Designing a minibinder against a MobA-like NTP transferase domain

The surface this binder covers on the target, a MobA-like NTP transferase domain-containing protein from Gammaproteobacteria, begins at a hydrophobic helix near the N-terminus and continues across polar loops and strands with several acidic side chains. The binder has 87 residues and three helices.

Target sequence: MPQFFYLLIMSKEIGAVILAAGYSTRFGSSKLLAKLDNGHTVFQQTLKNISAVIPEILIVSRADIAPSLSKYSNDIIVFEQAELGMGASLSFAVKQIENWAGCLVCLGDMPFIQPETYRQIASQLNNNKIIIPTYDSKAGNPVAFGNNYFSQLKSLQGDTGGKSIINNNAESVSRITIDDPGILQDIDTPDDLSRLSK

Starting binder: NRRIISERQEREVRARTLADIEGHSTAELEEYLRKARAVLRELREQLAALEAAPDNSLPARRRIRETRRQIRIMEIIIRLLEERLAQ

Predicted complex (target, then binder):
Amino acid sequence: MPQFFYLLIMSKEIGAVILAAGYSTRFGSSKLLAKLDNGHTVFQQTLKNISAVIPEILIVSRADIAPSLSKYSNDIIVFEQAELGMGASLSFAVKQIENWAGCLVCLGDMPFIQPETYRQIASQLNNNKIIIPTYDSKAGNPVAFGNNYFSQLKSLQGDTGGKSIINNNAESVSRITIDDPGILQDIDTPDDLSRLSK
Amino acid sequence: NRRIISERQEREVRARTLADIEGHSTAELEEYLRKARAVLRELREQLAALEAAPDNSLPARRRIRETRRQIRIMEIIIRLLEERLAQ
């Protein structure tokens, strides 16, 4: 086989890790399963928007809610120690990645981020960059990491997210302006859901 | 609905293939097309074997997906070679 074909079929995608293992303490029930006005669950809509433009997906969830999410995707892994925090869940997910050029760290409770936003962030990413989207000068989600940062992501523990990695690699951080307020709009309370679901 | 490869990856595969095509004669491109078709056949046989296996684990599903991604890439390459050779 010519080396050209091999180089192309071994080329790497940018993927999305979807964090869906959090606890909904102020929601009173699992916010991921709450319904939006269009009939989709919060998680279903978030996943739909991501998967429209990013084909490589890995979803990290808890054992008690994963069966409810599995009707929407076959890409779910269960982290048995999700109570340790978001950093631990992200580390667990990144350890499962075999062949990505980079990773968007996505939250499963952000149904209002548009598909185009995920595409724009992925398009700016290379193996040496960290991309932080901003709207109205405020940093939002998802944050993206090139694969040079995967060893550091795998070392995250407890509640620490990627913030320490960002702070330690400021020269590699690119902040991009995104025309999508959805990057600031997570669902935390039933009132948030009612106010934001239109 | 879900794409096999991203638009970004499709553009990269297309651009790199077109650049490589420009550096080769018609005879070389005909040989490349024969080789590309052989690689595609092997990948399709691999996919069929993976899909026939009674293994529904996450690693097995990811291997199937990776093989489908490789097939899609070879299909793009073959189409570009065929289009160039038809000019």
């Amino acid at each position: 086989m010519p080396q050209f074909f091999y180089l192309l079929i071994m080329s790497k995608e940018i993927g999305a890790v979807i964090l869906a293992a959090g606890y909904s303490t102020r929601f009173g029930s699992s916010k991921l399963l709450a319904k939006l006005d269009n009939g989709h669950t919060v998680f279903q809509q978030t996943l739909k928007n991501i998967s429209a433009v990013i084909p490589e997906i890995l979803i990290v969830s808890r054992a008690d809610i994963a069966p409810s999410l599995s009707k929407y995707s076959n890409d779910i892994i269960v982290f048995e120690q999700a109570e340790l925090g978001m950093g631990a869940s992200l580390s667990f997910a990144v350890k499962q990645i075999e062949n990505w050029a980079g990773c968007l760290v996505c939250l499963g409770d952000m149904p209002f981020i548009q598909p185009e936003t995920y595409r724009q962030i992925a398009s700016q990413l290379n193996n040496n960059k960290i991309i932080i989207p901003t709207y109205d000068s405020k940093a939002g989600n998802p944050v993206a990491f090139g694969n040079n940062y995967f060893s550091q992501l795998k070392s995250l523990q407890g509640d620490t997210g990627g913030k320490s990695i960002i702070n330690n690699n400021a020269e590699s951080v690119s902040r991009i302006t995104i025309d999508d307020p959805g990057i600031l709009q997570d669902i935390d309370t039933p009132d948030d859901l009612s106010r934001l679901s239109k | 609905n879900r794409r096999i490869i991203s638009e970004r990856q499709e553009r990269e595969v297309r651009a790199r293939t077109l650049a490589d095509i420009e550096g080769h004669s018609t005879a070389e491109l005909e040989e490349y097309l024969r080789k590309a078709r052989a690689v595609l056949r092997e990948l399709r046989e691999q996919l069929a074997a993976l899909e026939a296996a009674p293994d529904n684990s996450l690693p097995a599903r990811r291997r199937i997906r990776e093989t489908r991604r490789q097939i899609r890439i070879m299909e793009i390459i073959i189409r570009l070679l065929e289009e160039r050779l038809a000019q």

At the start, the binder's helices surround the target's Phe4, Phe5, Leu8 and Ile9, while its Arg2, Ser6, Arg61, Arg65 and Arg69 make polar contacts alongside. All structures and binding changes here are computational predictions, not measurements. Each round mutates the running best and is compared with it.

The first round models Q9D+R65G, which appears to impair binding severely. The binder's Gln9 had hydrogen-bonded to target Ser11, and its Arg65 to the backbone of target Pro55 while pairing with Glu56. The variant cannot be placed reliably. Aspartate brings negative charge near target Glu13 and glycine removes the salt bridge, so either could be responsible.

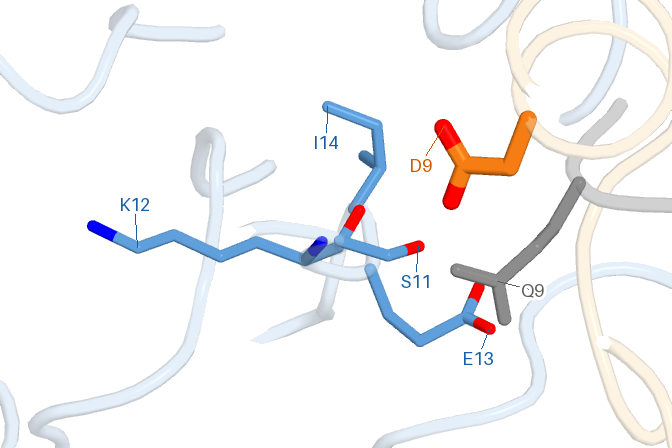
Q9D beside target Ser11, Lys12, Glu13 and Ile14, with the old side chain gray, the new one orange and target residues blue. Here and below, any dashes link polar atoms that lie close in one sampled model; a bond that most other predictions lack is treated as absent in the text.

With R69N, the binder is predicted to bind far less avidly. Arg69, on its third helix, had donated hydrogen bonds to the backbone of target Ile9 and Ser11. No dependable complex emerges, perhaps because asparagine is too short and lacks the charge.

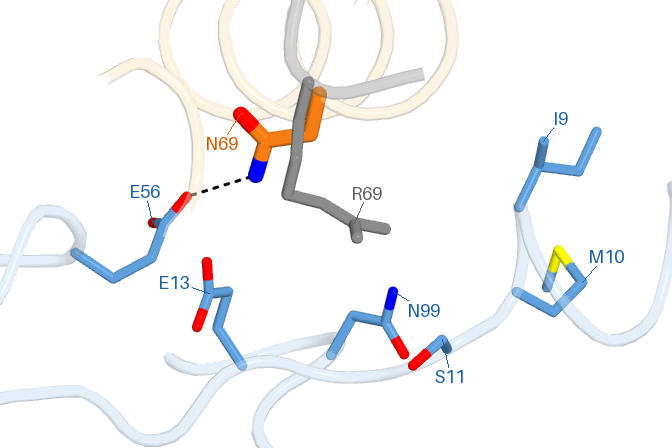
R69N with target Ile9, Met10, Ser11, Glu13, Glu56 and Asn99.

The call for A36M is that predicted binding is down. Methionine on the second helix touches target Phe5 as alanine did, but binder Thr17 and Leu58 lose their contacts while Arg16 gains target Phe4. The extra bulk may shift how the helices sit.

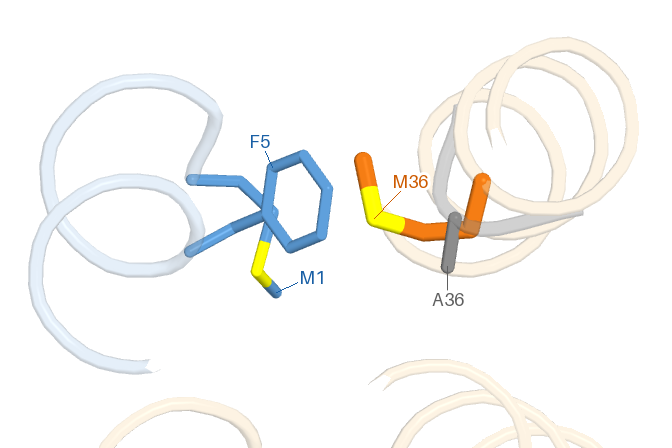
A36M with target Met1 and Phe5.

The Q70F variant is expected to lose much of its affinity. Binder Gln70 lay against target Ile9, and with phenylalanine the binding mode becomes uncertain. Although the neighbor is hydrophobic, a rigid ring may not fit here.

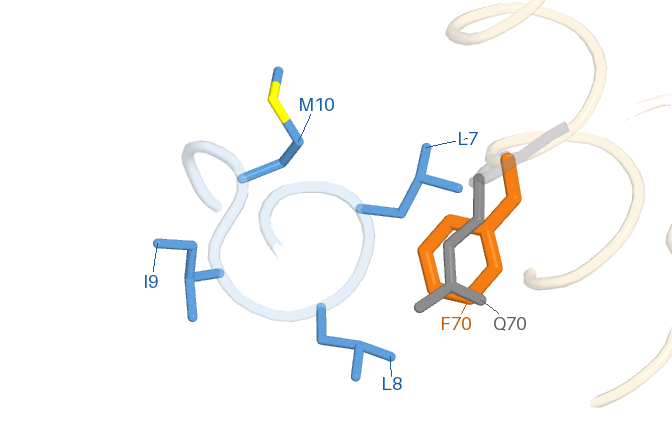
Q70F with target Leu7, Leu8, Ile9 and Met10.

R65L probably leaves the binder holding far less tightly, with no convincing complex predicted. Leucine suits a helix but can replace neither the hydrogen bond to target Pro55 nor the salt bridge to Glu56, which suggests that Arg65 matters in its own right.

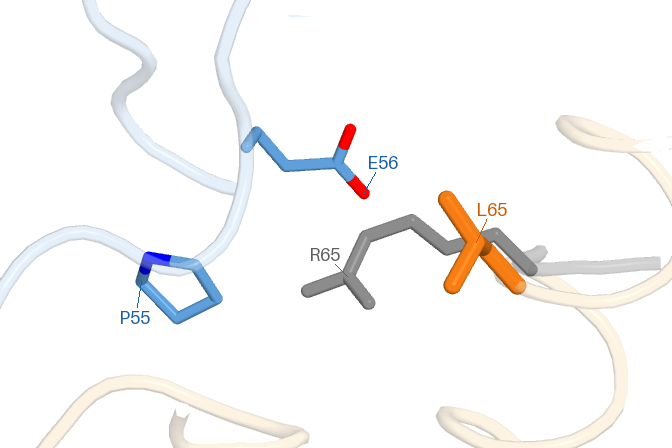
R65L with target Pro55 and Glu56.

Next comes S6Q+V13F, which appears to weaken modeled binding greatly. Binder Ser6, in the opening loop, had hydrogen-bonded to target Glu13 and rested on Pro55, while Val13 only grazed target Leu8. Both replacements are larger and could crowd the interface, but the variant has no trustworthy placement, and their effects cannot be separated.

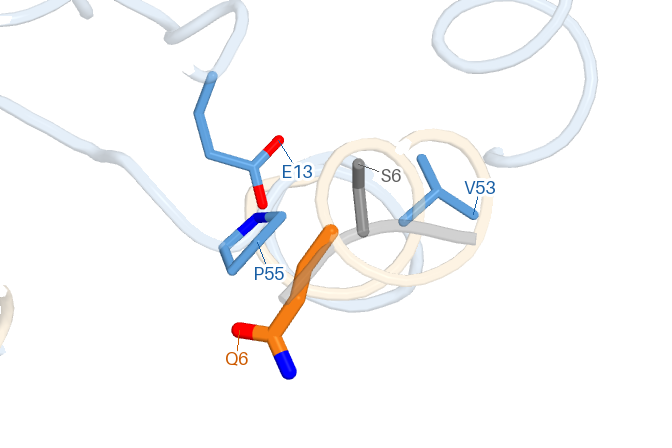
S6Q, laid onto the earlier design's pose, with target Glu13, Val53 and Pro55.

With R69Q, the binder is expected to bind much less avidly, and again its position is unresolved. Glutamine is longer than asparagine and can donate hydrogen bonds, yet neither amide substitutes. The target backbone here seems to need arginine's reach, its charge, or both.

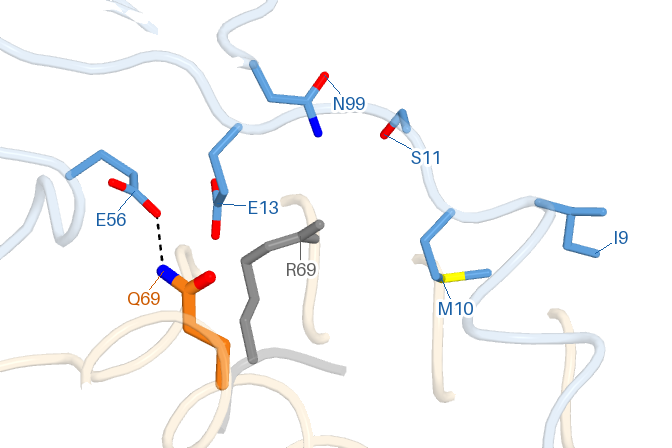
R69Q with target Ile9, Met10, Ser11, Glu13, Glu56 and Asn99.

For L58M, predicted binding is about flat. This residue on the binder's third helix trades contact with target Ile77 for Asp75, and binder Arg62 gains a salt bridge to target Glu98. The site seems to tolerate another hydrophobic side chain, but leucine stays.

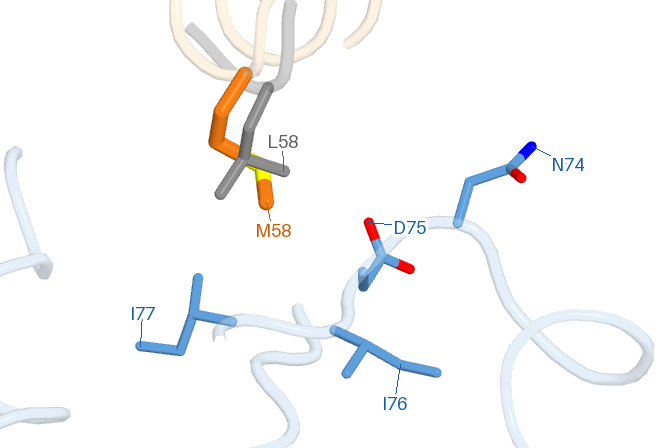
L58M with target Asn74, Asp75, Ile76 and Ile77.

The A36S+L58E variant is predicted to lose affinity sharply and has no reliable docking position. Both binder sites had hydrophobic partners, target Phe5 and Ile77 respectively. Both become polar, and the glutamate may also repel target Asp75, though neither mutation is tested alone.

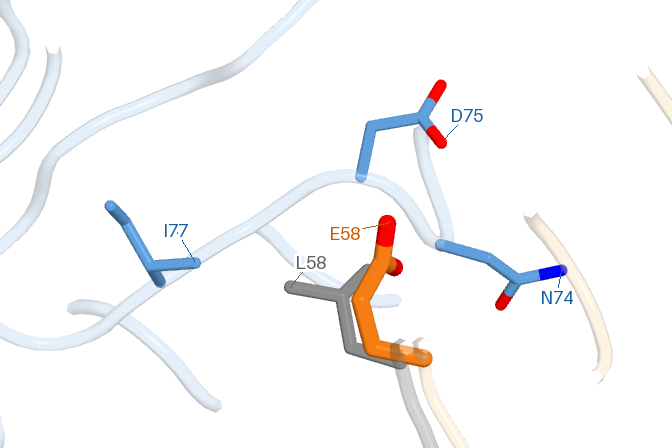
L58E with target Asn74, Asp75 and Ile77.

V13A+I73T loosens predicted binding a great deal. Binder Ile73 had covered target Leu8 and Ile9, with Val13 at the margin of Leu8. Shrinking both and adding a hydroxyl plausibly leaves that patch poorly buried, but the complex is too uncertain to show it.

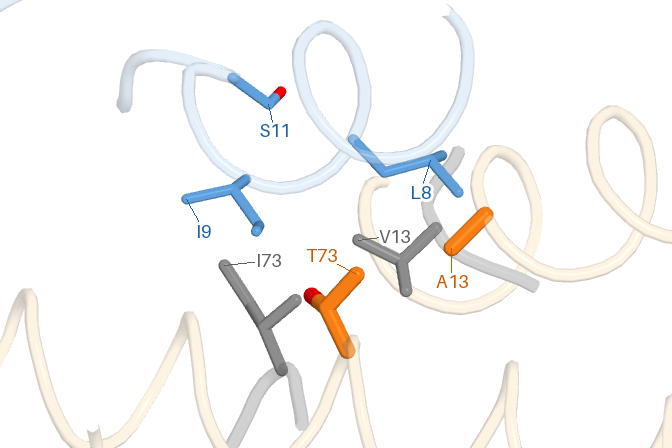
I73T and V13A with target Leu8, Ile9 and Ser11.

Modeled next is I77V, which appears to leave binding about the same. The shorter binder side chain keeps target Phe5 and gives up Leu8, a contact that seems dispensable. The starting design remains the running best.

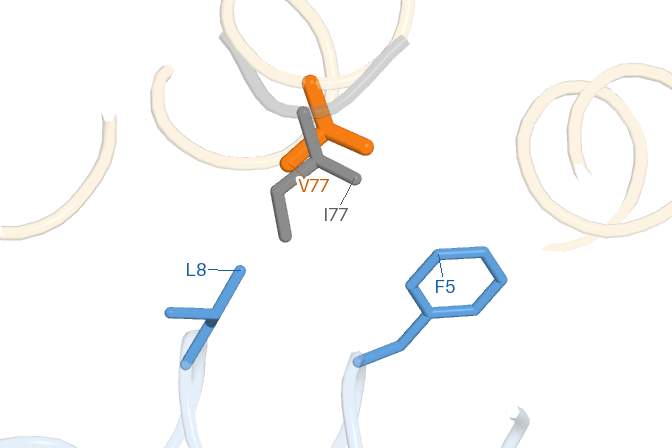
I77V with target Phe5 and Leu8.

With Q9M, the binder is predicted to bind more avidly. This first-helix position gives up its hydrogen bond to target Ser11 and instead lies along Ser11, Lys12 and Glu13. Even polar residues offer aliphatic carbons, and methionine's flexible chain probably covers them better. Q9M is carried forward.

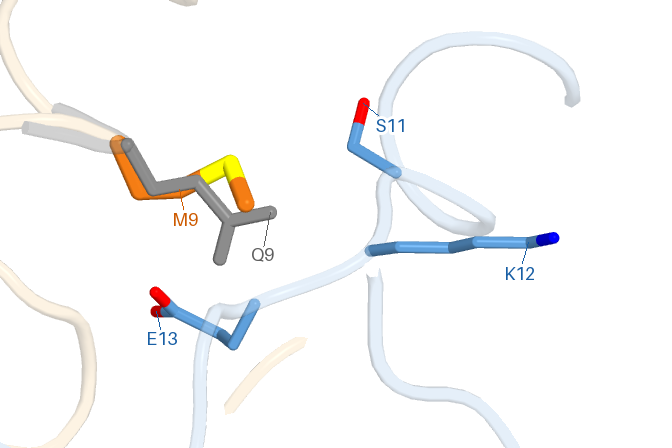
Q9M with target Ser11, Lys12 and Glu13.

The call for R65M is that modeled binding is down. The salt bridge to target Glu56 disappears, methionine finds no lasting partner, and binder Arg2 loses its packing against target Pro55. Together with the leucine result, this points to a need for positive charge.

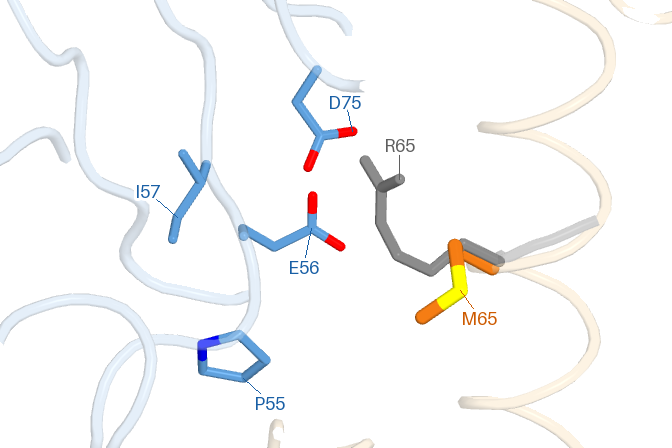
R65M with target Pro55, Glu56, Ile57 and Asp75.

The R62Q variant is expected to gain affinity. Glutamine keeps arginine's hydrogen bond to the backbone of target Gln96 and also rests against Glu98. Elsewhere, binder Arg8 pairs with target Glu13 and binder Leu58 reaches Gln96, although Arg61 loses some contact with target Asn74. The benefit may come from this wider resettling. R62Q joins the running best.

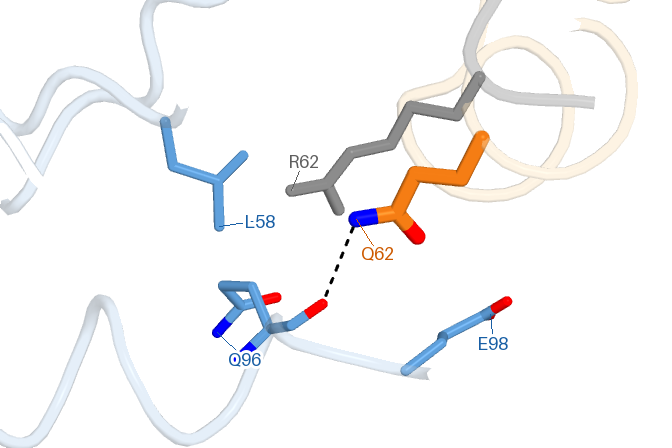
R62Q with target Leu58, Gln96 and Glu98.

L81T probably leaves the modeled binder holding about as tightly. Neither residue, late in the third helix, makes sustained contact with the target. Some contacts shuffle around the target's N-terminus to no net effect, and leucine is retained.

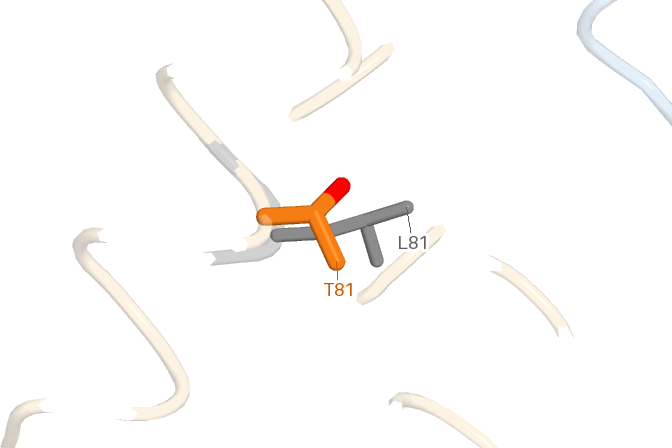
L81T, with no target residue close enough to be drawn.

The next model, R16K, appears to leave binding essentially unchanged. Binder Arg16 lay against target Phe4 and Leu8, whereas lysine keeps only Leu8, and the bridge from binder Arg8 to target Glu13 lapses. A long aliphatic stem may be enough here. Arginine stays.

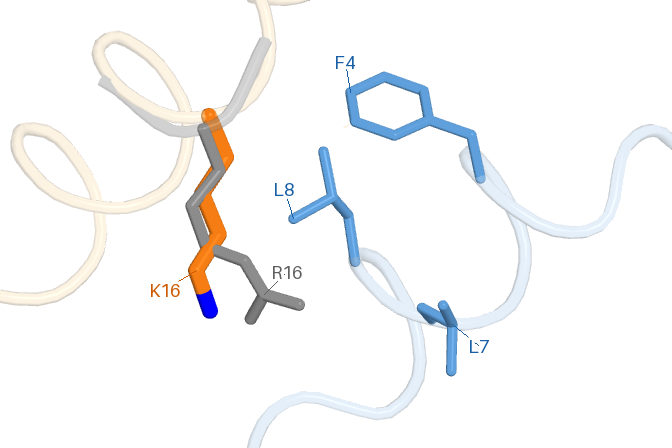
R16K with target Phe4, Leu7 and Leu8.

With D20K+I77V, the binder is expected to bind more avidly. Lysine touches target Phe4 as aspartate did, and valine again keeps Phe5 but releases Leu8. Binder Val13 now meets Leu8, and Arg69, which had shifted to target Glu56, recovers its backbone hydrogen bonds to Ile9 and Ser11. Lysine's longer, positive side chain may suit an aromatic ring better. Since I77V alone was neutral, D20K is the likelier contributor, but that test used an earlier background and D20K is never isolated. Both are kept.

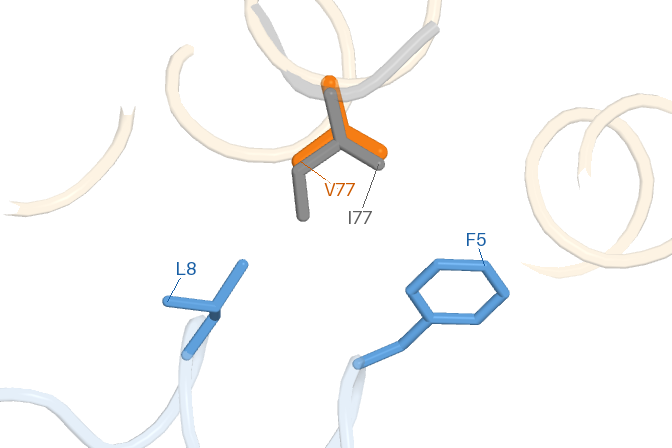
I77V with target Phe5 and Leu8.

The best design overall is therefore Q9M+D20K+R62Q+I77V. It is predicted to bind far better than the start, with a confidently modeled interface.

Final binder: NRRIISERMEREVRARTLAKIEGHSTAELEEYLRKARAVLRELREQLAALEAAPDNSLPARQRIRETRRQIRIMEIVIRLLEERLAQ

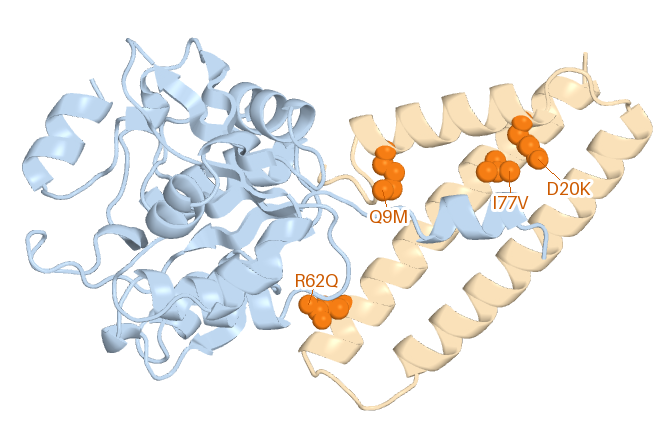
The final complex, with the target pale blue, the binder pale orange and the side chains that differ from the start as orange spheres.

The predictions favor a binder that wraps the target's Phe4, Phe5, Leu8 and Ile9 in well-fitted side chains. On the binder, that means small Ala36, hydrophobic Ile73 and Met74, valine or isoleucine at 77, and long stems at 16 and 20. Beside this patch, they favor methionine at 9 along the target's Ser11 to Glu13 loop, glutamine at 62 against the Gln96 backbone, and leucine or methionine at 58.

The clearest polar preferences are Arg69, for the target's Ile9 and Ser11 backbone, and Arg65, for the acidic surface, where its partner is target Asp75 in the final model. Binder Arg2, Ser6, Arg8 and Arg61 add further polar contacts, though none is tested alone. The predictions argue against neutral replacements at 65 or 69, extra bulk at 36 and an aromatic ring at 70. Less certainly, because the mutations came in pairs, they also disfavor acids at 9 or 58, larger residues at 6 and 13, and polar ones at 36 or 73.